# Designing a nanobody against a Pam3 plug gp18 domain-containing protein

The target is a cyanophage baseplate Pam3 plug gp18 domain-containing protein from Bacillota.

Target sequence: MFIIPLTTSPNQKFTSTIPVDGKKIKFNFFLRFNTEAKYWVLDIFDSKNDSLIVSVNLVCGSNLLEQYSYLNIGSAYILKVDATLAGDKPNEYNLGTDFLLLWGDTL

Starting nanobody, numbered sequentially along the chain: EVQLVESGGGLVQAGGSLRLSCVASGIDISDNRTAWYRQPPGNERDWVATIILDFTREADSVKGRFTVSRDNAKNTLYLQMNSLEPEDTATYYCWDDVEDIWGQGTLVTVSS

Predicted starting complex, target first:
């Protein structure tokens, strides 16, 4: 399990090398905030900048990568630091603080 | 049997310090989302602090005064409480996400 450090900067681009299934996978991430709909969107690319998954909404609950298990790139979750807090999606002020992105092995 | 046992509570004067411990047995808490909550007399249970892996966050009301930590070798969650105020008087509970279990609580009373 690995925490992806995020900030509230809109239109973030970053690279992360994540331990998945006993090996390290290098991802390129695009993270953007939709100001009209008030939610965060993540695009995931491989190390050669070919798209793997686009337009993943960052919300609490199930595995964000559930429909993409065939890619063998792991599992991902949004978790609240206070599990009793109401609401299931980070806003433009609390991503990376109240809501964390965690990445784990493929399920 | 899986259980969490808090200790370290007691009576302390305002401005004092306490360190709470939560010892886990029957479960390894090293990577889990584990947290401290508190219930002031006559009030609802409030979030105090969380640790996930090596990430920590404390509630704004205690930020700079309380620090959550974990000793993986002892399978123990800690809460260091400094600069205690009467408003910190509560029963303090530890919680583990994976088993969704609570400890029995330890009472902290801060006198003026």
């Amino acid at each position: 399990m690995f925490i992806i450090p995020l900030t509230t900067s809109p239109n973030q681009k970053f690279t992360s090398t994540i331990p998945v299934d006993g090996k390290k996978i290098k991802f390129n991430f695009f993270l953007r905030f939709n100001t009209e709909a008030k939610y965060w969107v993540l695009d995931i690319f491989d190390s050669k900048n070919d798209s793997l998954i686009v337009s993943v909404n960052l919300v609490c609950g199930s595995n964000l990568l559930e429909q993409y298990s065939y890619l063998n790139i792991g599992s991902a979750y949004i978790l609240k630091v206070d599990a009793t807090l109401a609401g299931d999606k980070p806003n433009e002020y609390n991503l990376g603080t109240d809501f964390l992105l965690l990445w784990g092995d493929t399920l | 049997e899986v259980q969490l046992v808090e200790s370290g509570g007691g009576l302390v004067q305002a401005g004092g310090s306490l360190r709470l411990s939560c010892v886990a047995s029957g479960i390894d808490i090293s990577d889990n989302r584990t947290a401290w909550y508190r219930q002031p007399p006559g009030n609802e249970r409030d979030w105090v602090a969380t640790i996930i892996l090596d990430f920590t966050r404390e509630a704004d009301s205690v930020k700079g005064r309380f620090t959550v930590s974990r000793d993986n070798a002892k399978n123990t969650l800690y809460l260091q409480m400094n600069s205690l105020e009467p408003e910190d008087t509560a029963t303090y509970y530890c919680w583990d996400d994976v088993e969704d279990i609570w400890g029995q609580g330890t009472l902290v009373t801060v006198s003026s």

Every structure and outcome here is a computed prediction, not a laboratory measurement.

## CDR1, CDR2 and the target's K80 and V81

Can the binder's R33D variant out-bind the parent, the best design so far? No, it is predicted to fall far short, and the parent stays. R33, in CDR1, hydrogen-bonds to the backbone of the target's K80, whereas the variant has no reliable docked structure. Aspartate is shorter and oppositely charged, and probably cannot replace arginine as a hydrogen-bond donor.

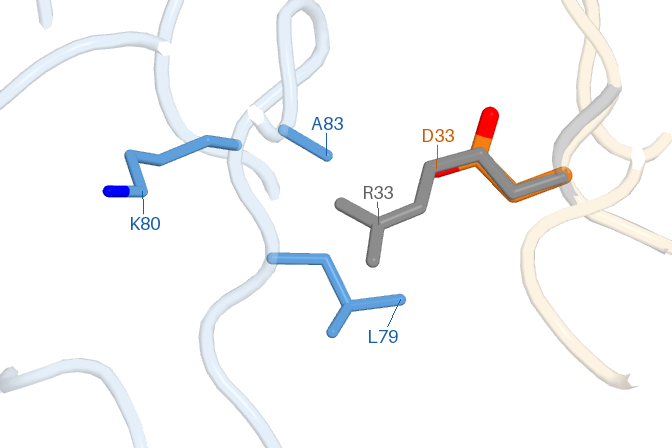
R33D laid onto the parent's pose, with the old side chain gray, the new one orange and the target's L79, K80 and A83 blue. In every panel, a dashed line is a polar contact in that particular model; the text follows the consensus of the predictions, so the two can differ.

What happens to affinity when T50L is introduced into the binder? Predicted affinity falls sharply, so the swap is dropped. T50, in CDR2, rests against the target's V81 and hydrogen-bonds to its backbone. With leucine, the binder's placement becomes uncertain. The larger side chain has no hydroxyl, so it may both lose the bond and crowd the site.

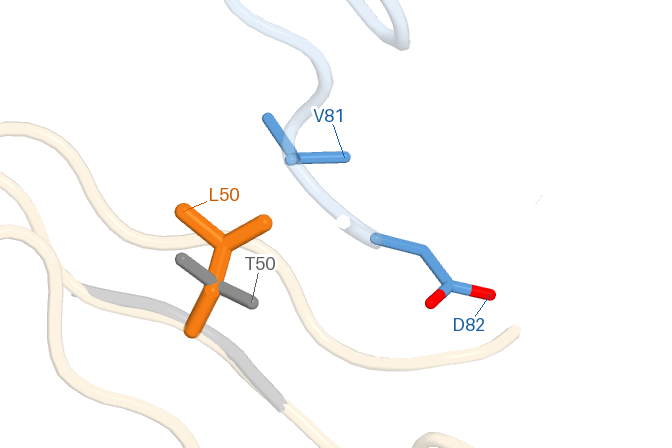
T50L laid onto the parent's pose, with the target's V81 and D82.

Compare the I52T variant with the parent: which binds more tightly? The parent, by a wide predicted margin. The binder's I52, in CDR2, only grazes the target's I3, L100 and L102, yet threonine leaves no dependable model of the complex. A smaller, more polar residue probably suits these hydrophobic surroundings poorly.

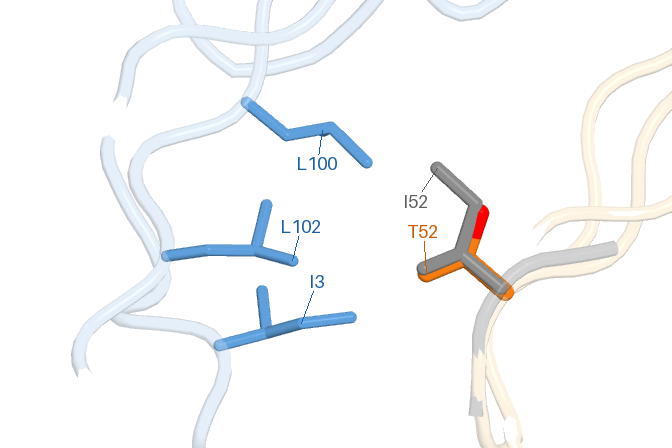
I52T laid onto the parent's pose, with the target's I3, L100 and L102.

Is D28T likely to make the binder stickier? No, predicted binding is about the same, and the swap is not kept. Neither residue at this CDR1 position stays in touch with the target, which may explain the tolerance. Elsewhere, the binder's F55 loses contact with the target's V81 at no apparent cost.

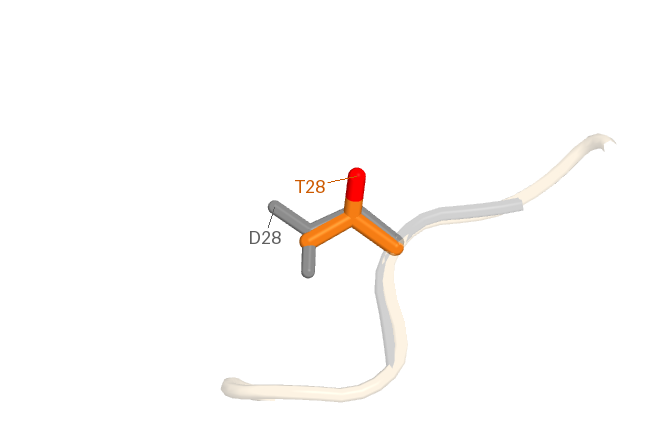
D28T, with the old binder laid onto the new pose and no target residue near enough to draw.

Does F55I weaken the interaction? Yes, the prediction is far weaker, and the parent stands. The binder's F55, in CDR2, lies against the target's I3, V81 and L100, while the variant cannot be placed with confidence. Isoleucine is also hydrophobic, so this patch seems to need the ring's size or flat shape too.

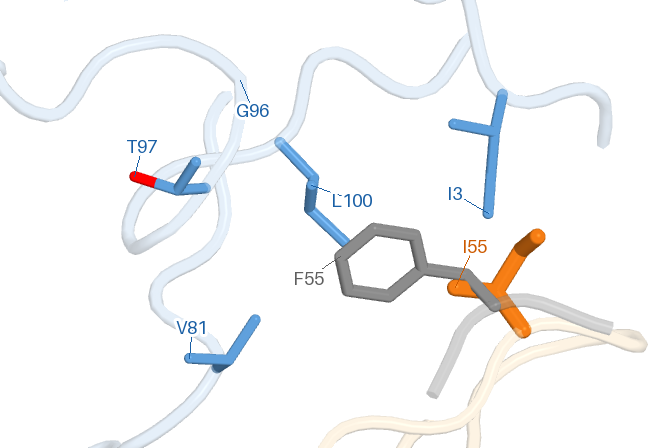
F55I with the target's I3, V81, G96, T97 and L100.

Relative to the parent, would F55R be expected to raise or lower binding? Lower it greatly, so phenylalanine stays. Again, the packing against the target's I3, V81 and L100 gives way to an uncertain pose. Arginine has length, but its flexible chain and charged tip are probably a poor substitute for a nonpolar ring.

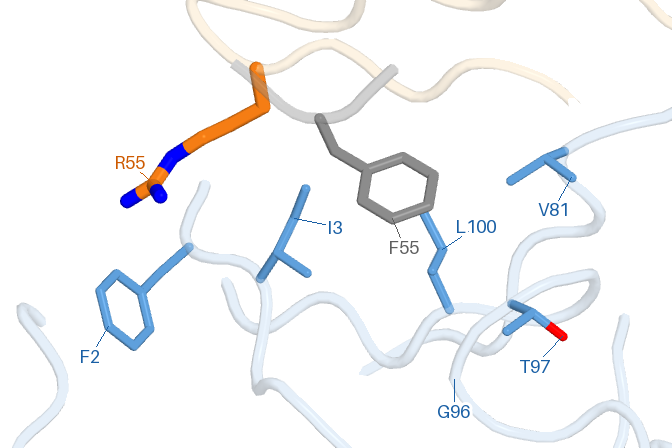
F55R with the target's F2, I3, V81, G96, T97 and L100.

Can the T50N variant out-bind the parent? No, it falls far short in the prediction and is discarded. No trustworthy pose emerges to show whether asparagine keeps threonine's hold on the target's V81. Since asparagine can form hydrogen bonds, polarity alone seems insufficient, and threonine's compact shape and hydroxyl placement may matter.

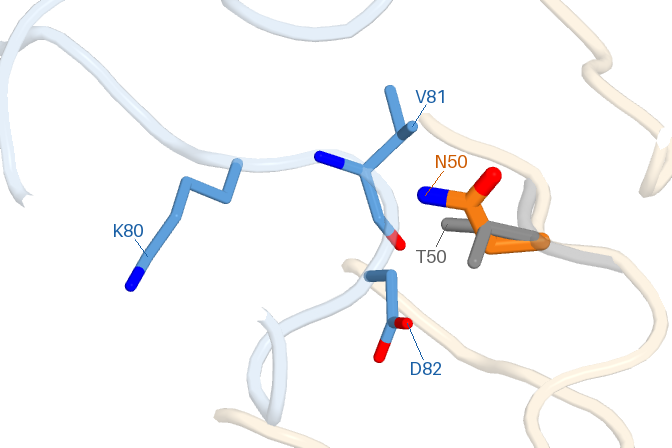
T50N laid onto the parent's pose, with the target's K80, V81 and D82.

What happens to affinity when S30A enters the binder? Computed affinity holds about steady, and the parent is retained. Neither serine nor alanine makes lasting target contact from this CDR1 site. The salt bridge between the binder's R57 and the target's D98 disappears, suggesting that it contributes little.

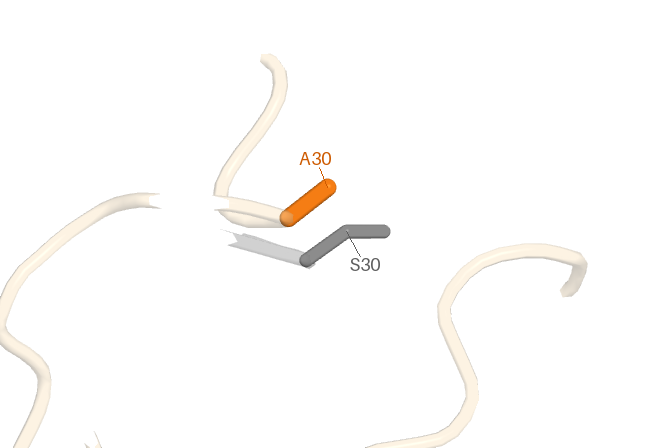
S30A, with no target residue near enough to draw.

## CDR2 and the target's N-terminus

Which binds the target more tightly, the L53I variant or the parent? The variant is predicted to, and it becomes the new parent. Both side chains at this CDR2 position sit against the target's M1, F2 and I3, while the binder's F55 loses contact with the target's V81. These contacts do not explain the gain, though isoleucine's branching near the backbone might subtly favor the loop's bound shape.

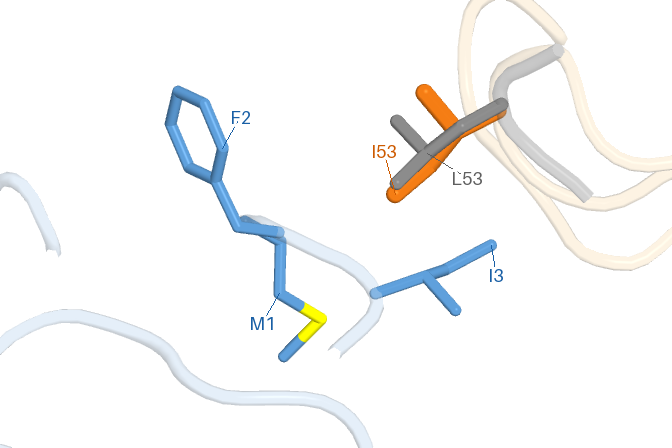
L53I with the target's M1, F2 and I3.

Is I52F likely to make the binder stickier? Yes, it is predicted to be far stickier, and it joins L53I in the parent. Where isoleucine only brushed the target's I3, L100 and L102, phenylalanine nestles against its M1, Y77 and L79. The larger ring probably fills hydrophobic space that isoleucine left open.

The pose also shifts. In the binder's framework, Y37 gains packing against the target's D82, and W47 a hydrogen bond to the target's V81 backbone. The binder's I53 trades the target's I3 for Y77, and its T50 and R57 stop packing against the target's V81. The benefit may therefore extend beyond the ring itself.

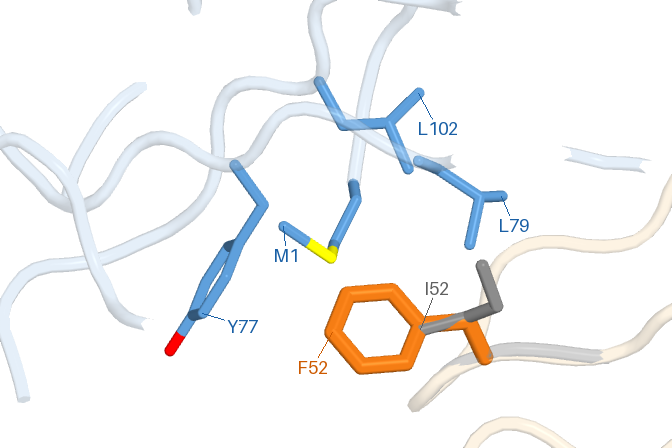
I52F with the target's M1, Y77, L79 and L102, the old binder laid onto the new pose.

## CDR2 along the target's Y77 to V81

Does R57T weaken the interaction? No, the modelled interaction tightens, and the swap is carried forward. In the shifted pose, the binder's R57, in CDR2, merely skims the target's I3, V81 and L100. Threonine settles against V81, where its methyl group plausibly fits better than a long, charged side chain.

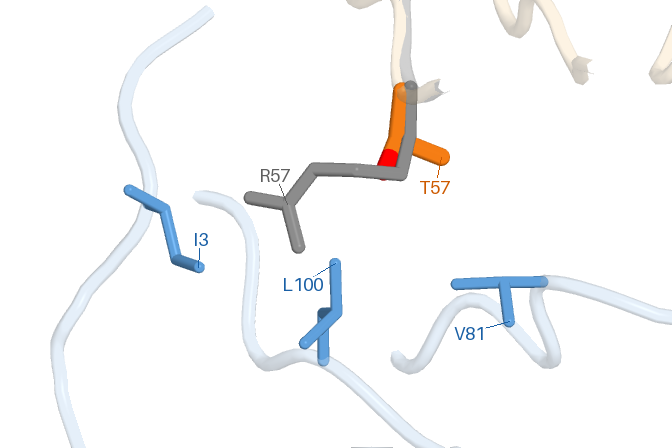
R57T with the target's I3, V81 and L100.

Relative to the parent, would T57N be expected to raise or lower binding? Lower it, and by a lot, so threonine remains. Its packing against the target's V81 dwindles to a glancing contact. Asparagine ends in a polar amide and probably offers the valine too little nonpolar surface.

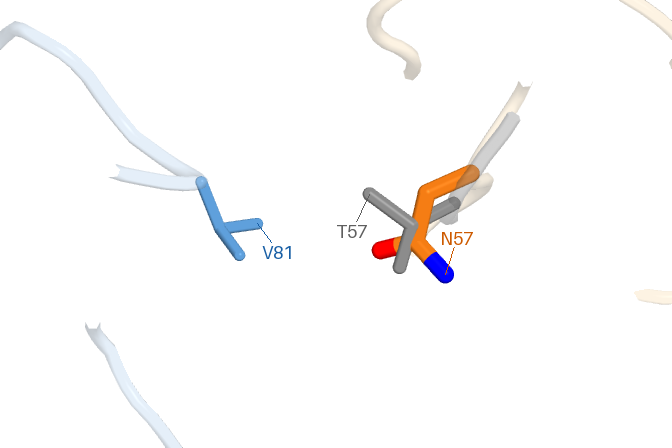
T57N with the target's V81.

Can the F52L variant out-bind the parent? No, its predicted binding is far weaker, and it is set aside. Leucine still meets the target's Y77 and L79 but loses M1. It is hydrophobic, yet apparently lacks the reach and broad face of the ring.

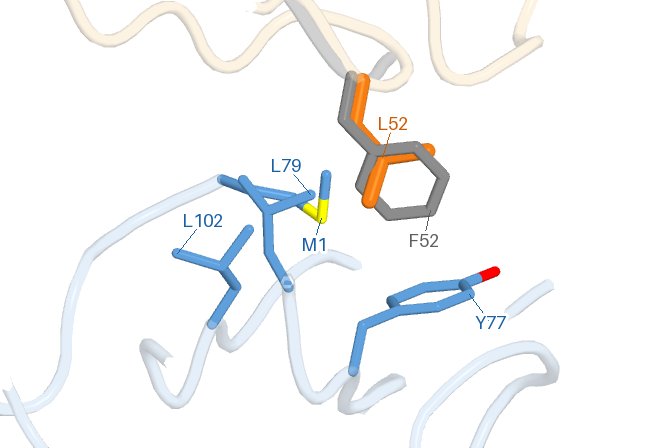
F52L with the target's M1, Y77, L79 and L102.

What happens to affinity when F52Y is introduced? Predicted affinity falls, and the parent is unchanged. Tyrosine touches the same target residues, M1, Y77 and L79, so the contacts do not account for the drop. Its added hydroxyl may be awkward to accommodate in a largely nonpolar site.

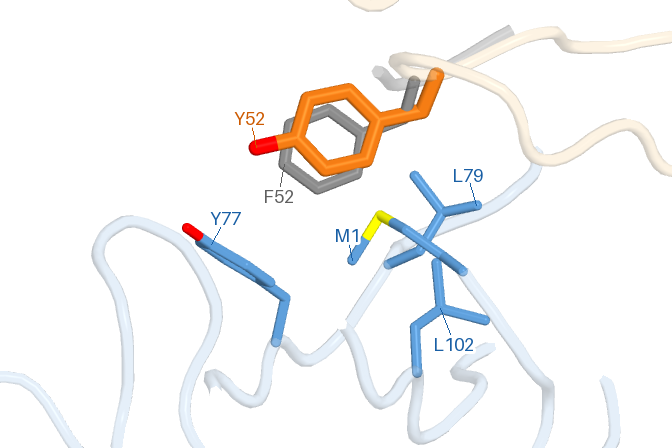
F52Y with the target's M1, Y77, L79 and L102.

Compare the T57D variant with the parent: which binds more tightly? The prediction strongly favors the parent, which stays. Threonine sits against the target's V81, whereas aspartate scarcely reaches V81 and L100. The binder's W47 also loses its hydrogen bond to the target's V81 backbone. Like asparagine, aspartate probably lacks the nonpolar surface needed here.

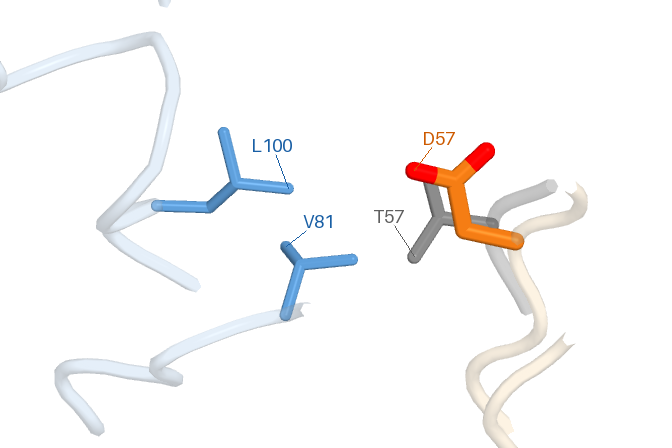
T57D with the target's V81 and L100.

Is T50Y likely to make the binder stickier? No, it is expected to be far less sticky and is not adopted. In this parent, T50 still hydrogen-bonds to the target's V81 backbone, but with tyrosine the docking becomes unreliable. Tyrosine carries its hydroxyl beyond a bulky ring, probably too far out to make the same bond.

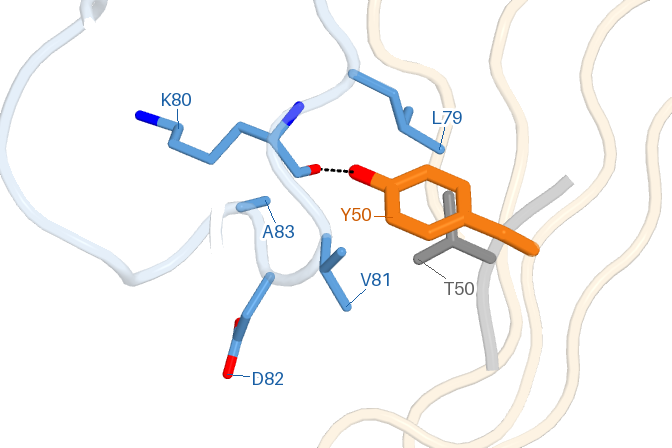
T50Y laid onto the parent's pose, with the target's L79, K80, V81, D82 and A83.

Does F52M weaken the interaction? Yes, the computed interaction weakens, so phenylalanine is kept. Methionine retains the target's Y77 and L79 but loses M1, as leucine did. Its penalty is smaller than leucine's, perhaps because a longer, flexible chain adapts better to the space.

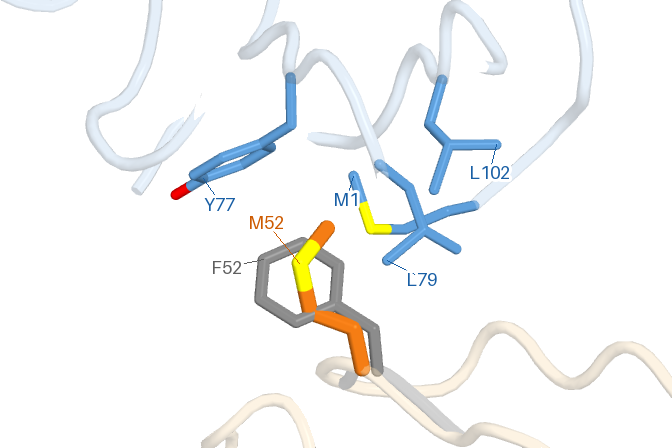
F52M with the target's M1, Y77, L79 and L102.

## What the target wants from a binder

The best design carries I52F, L53I and R57T. It has a confidently modelled interface and is predicted to bind far better than the starting nanobody.

Final sequence: EVQLVESGGGLVQAGGSLRLSCVASGIDISDNRTAWYRQPPGNERDWVATIFIDFTTEADSVKGRFTVSRDNAKNTLYLQMNSLEPEDTATYYCWDDVEDIWGQGTLVTVSS

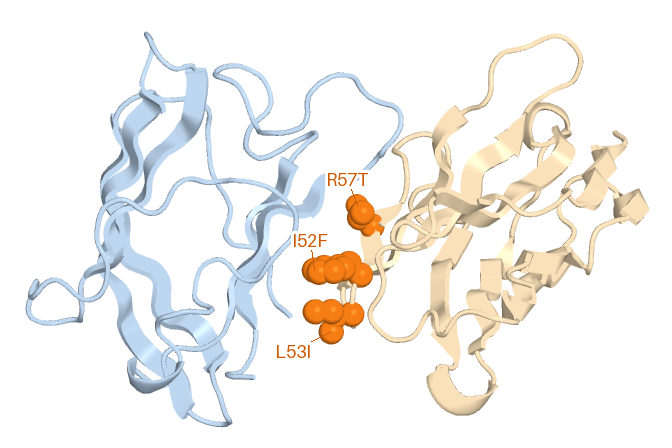
The whole final complex, with the target pale blue, the binder pale orange and the side chains that differ from the start as orange spheres.

The predictions favor a CDR2 that covers the target's hydrophobic surface with closely fitting side chains. The binder's F52 meets the target's M1, Y77 and L79, and its F55 meets the target's I3, L79, L100 and L102. Phenylalanine beats every alternative tried at both positions. Isoleucine is favored over leucine at binder position 53, against the target's M1 and Y77, and threonine is favored at position 57, against the target's V81.

They also favor keeping the binder's R33 and T50, which hydrogen-bond to the target backbone at K80 and V81, respectively. The binder's Y37, W47 and W95 together cover the target's V81 to T84, and its D54 hydrogen-bonds to the target's M1 backbone, though no trial tests these positions. The swaps at binder positions 28 and 30 make little difference.

In the binder, the predictions argue against aspartate at 33, against leucine, asparagine or tyrosine at 50, and against asparagine or aspartate at 57. At 52 and 55, they disfavor trading phenylalanine for a smaller or more polar side chain, even one that is still hydrophobic.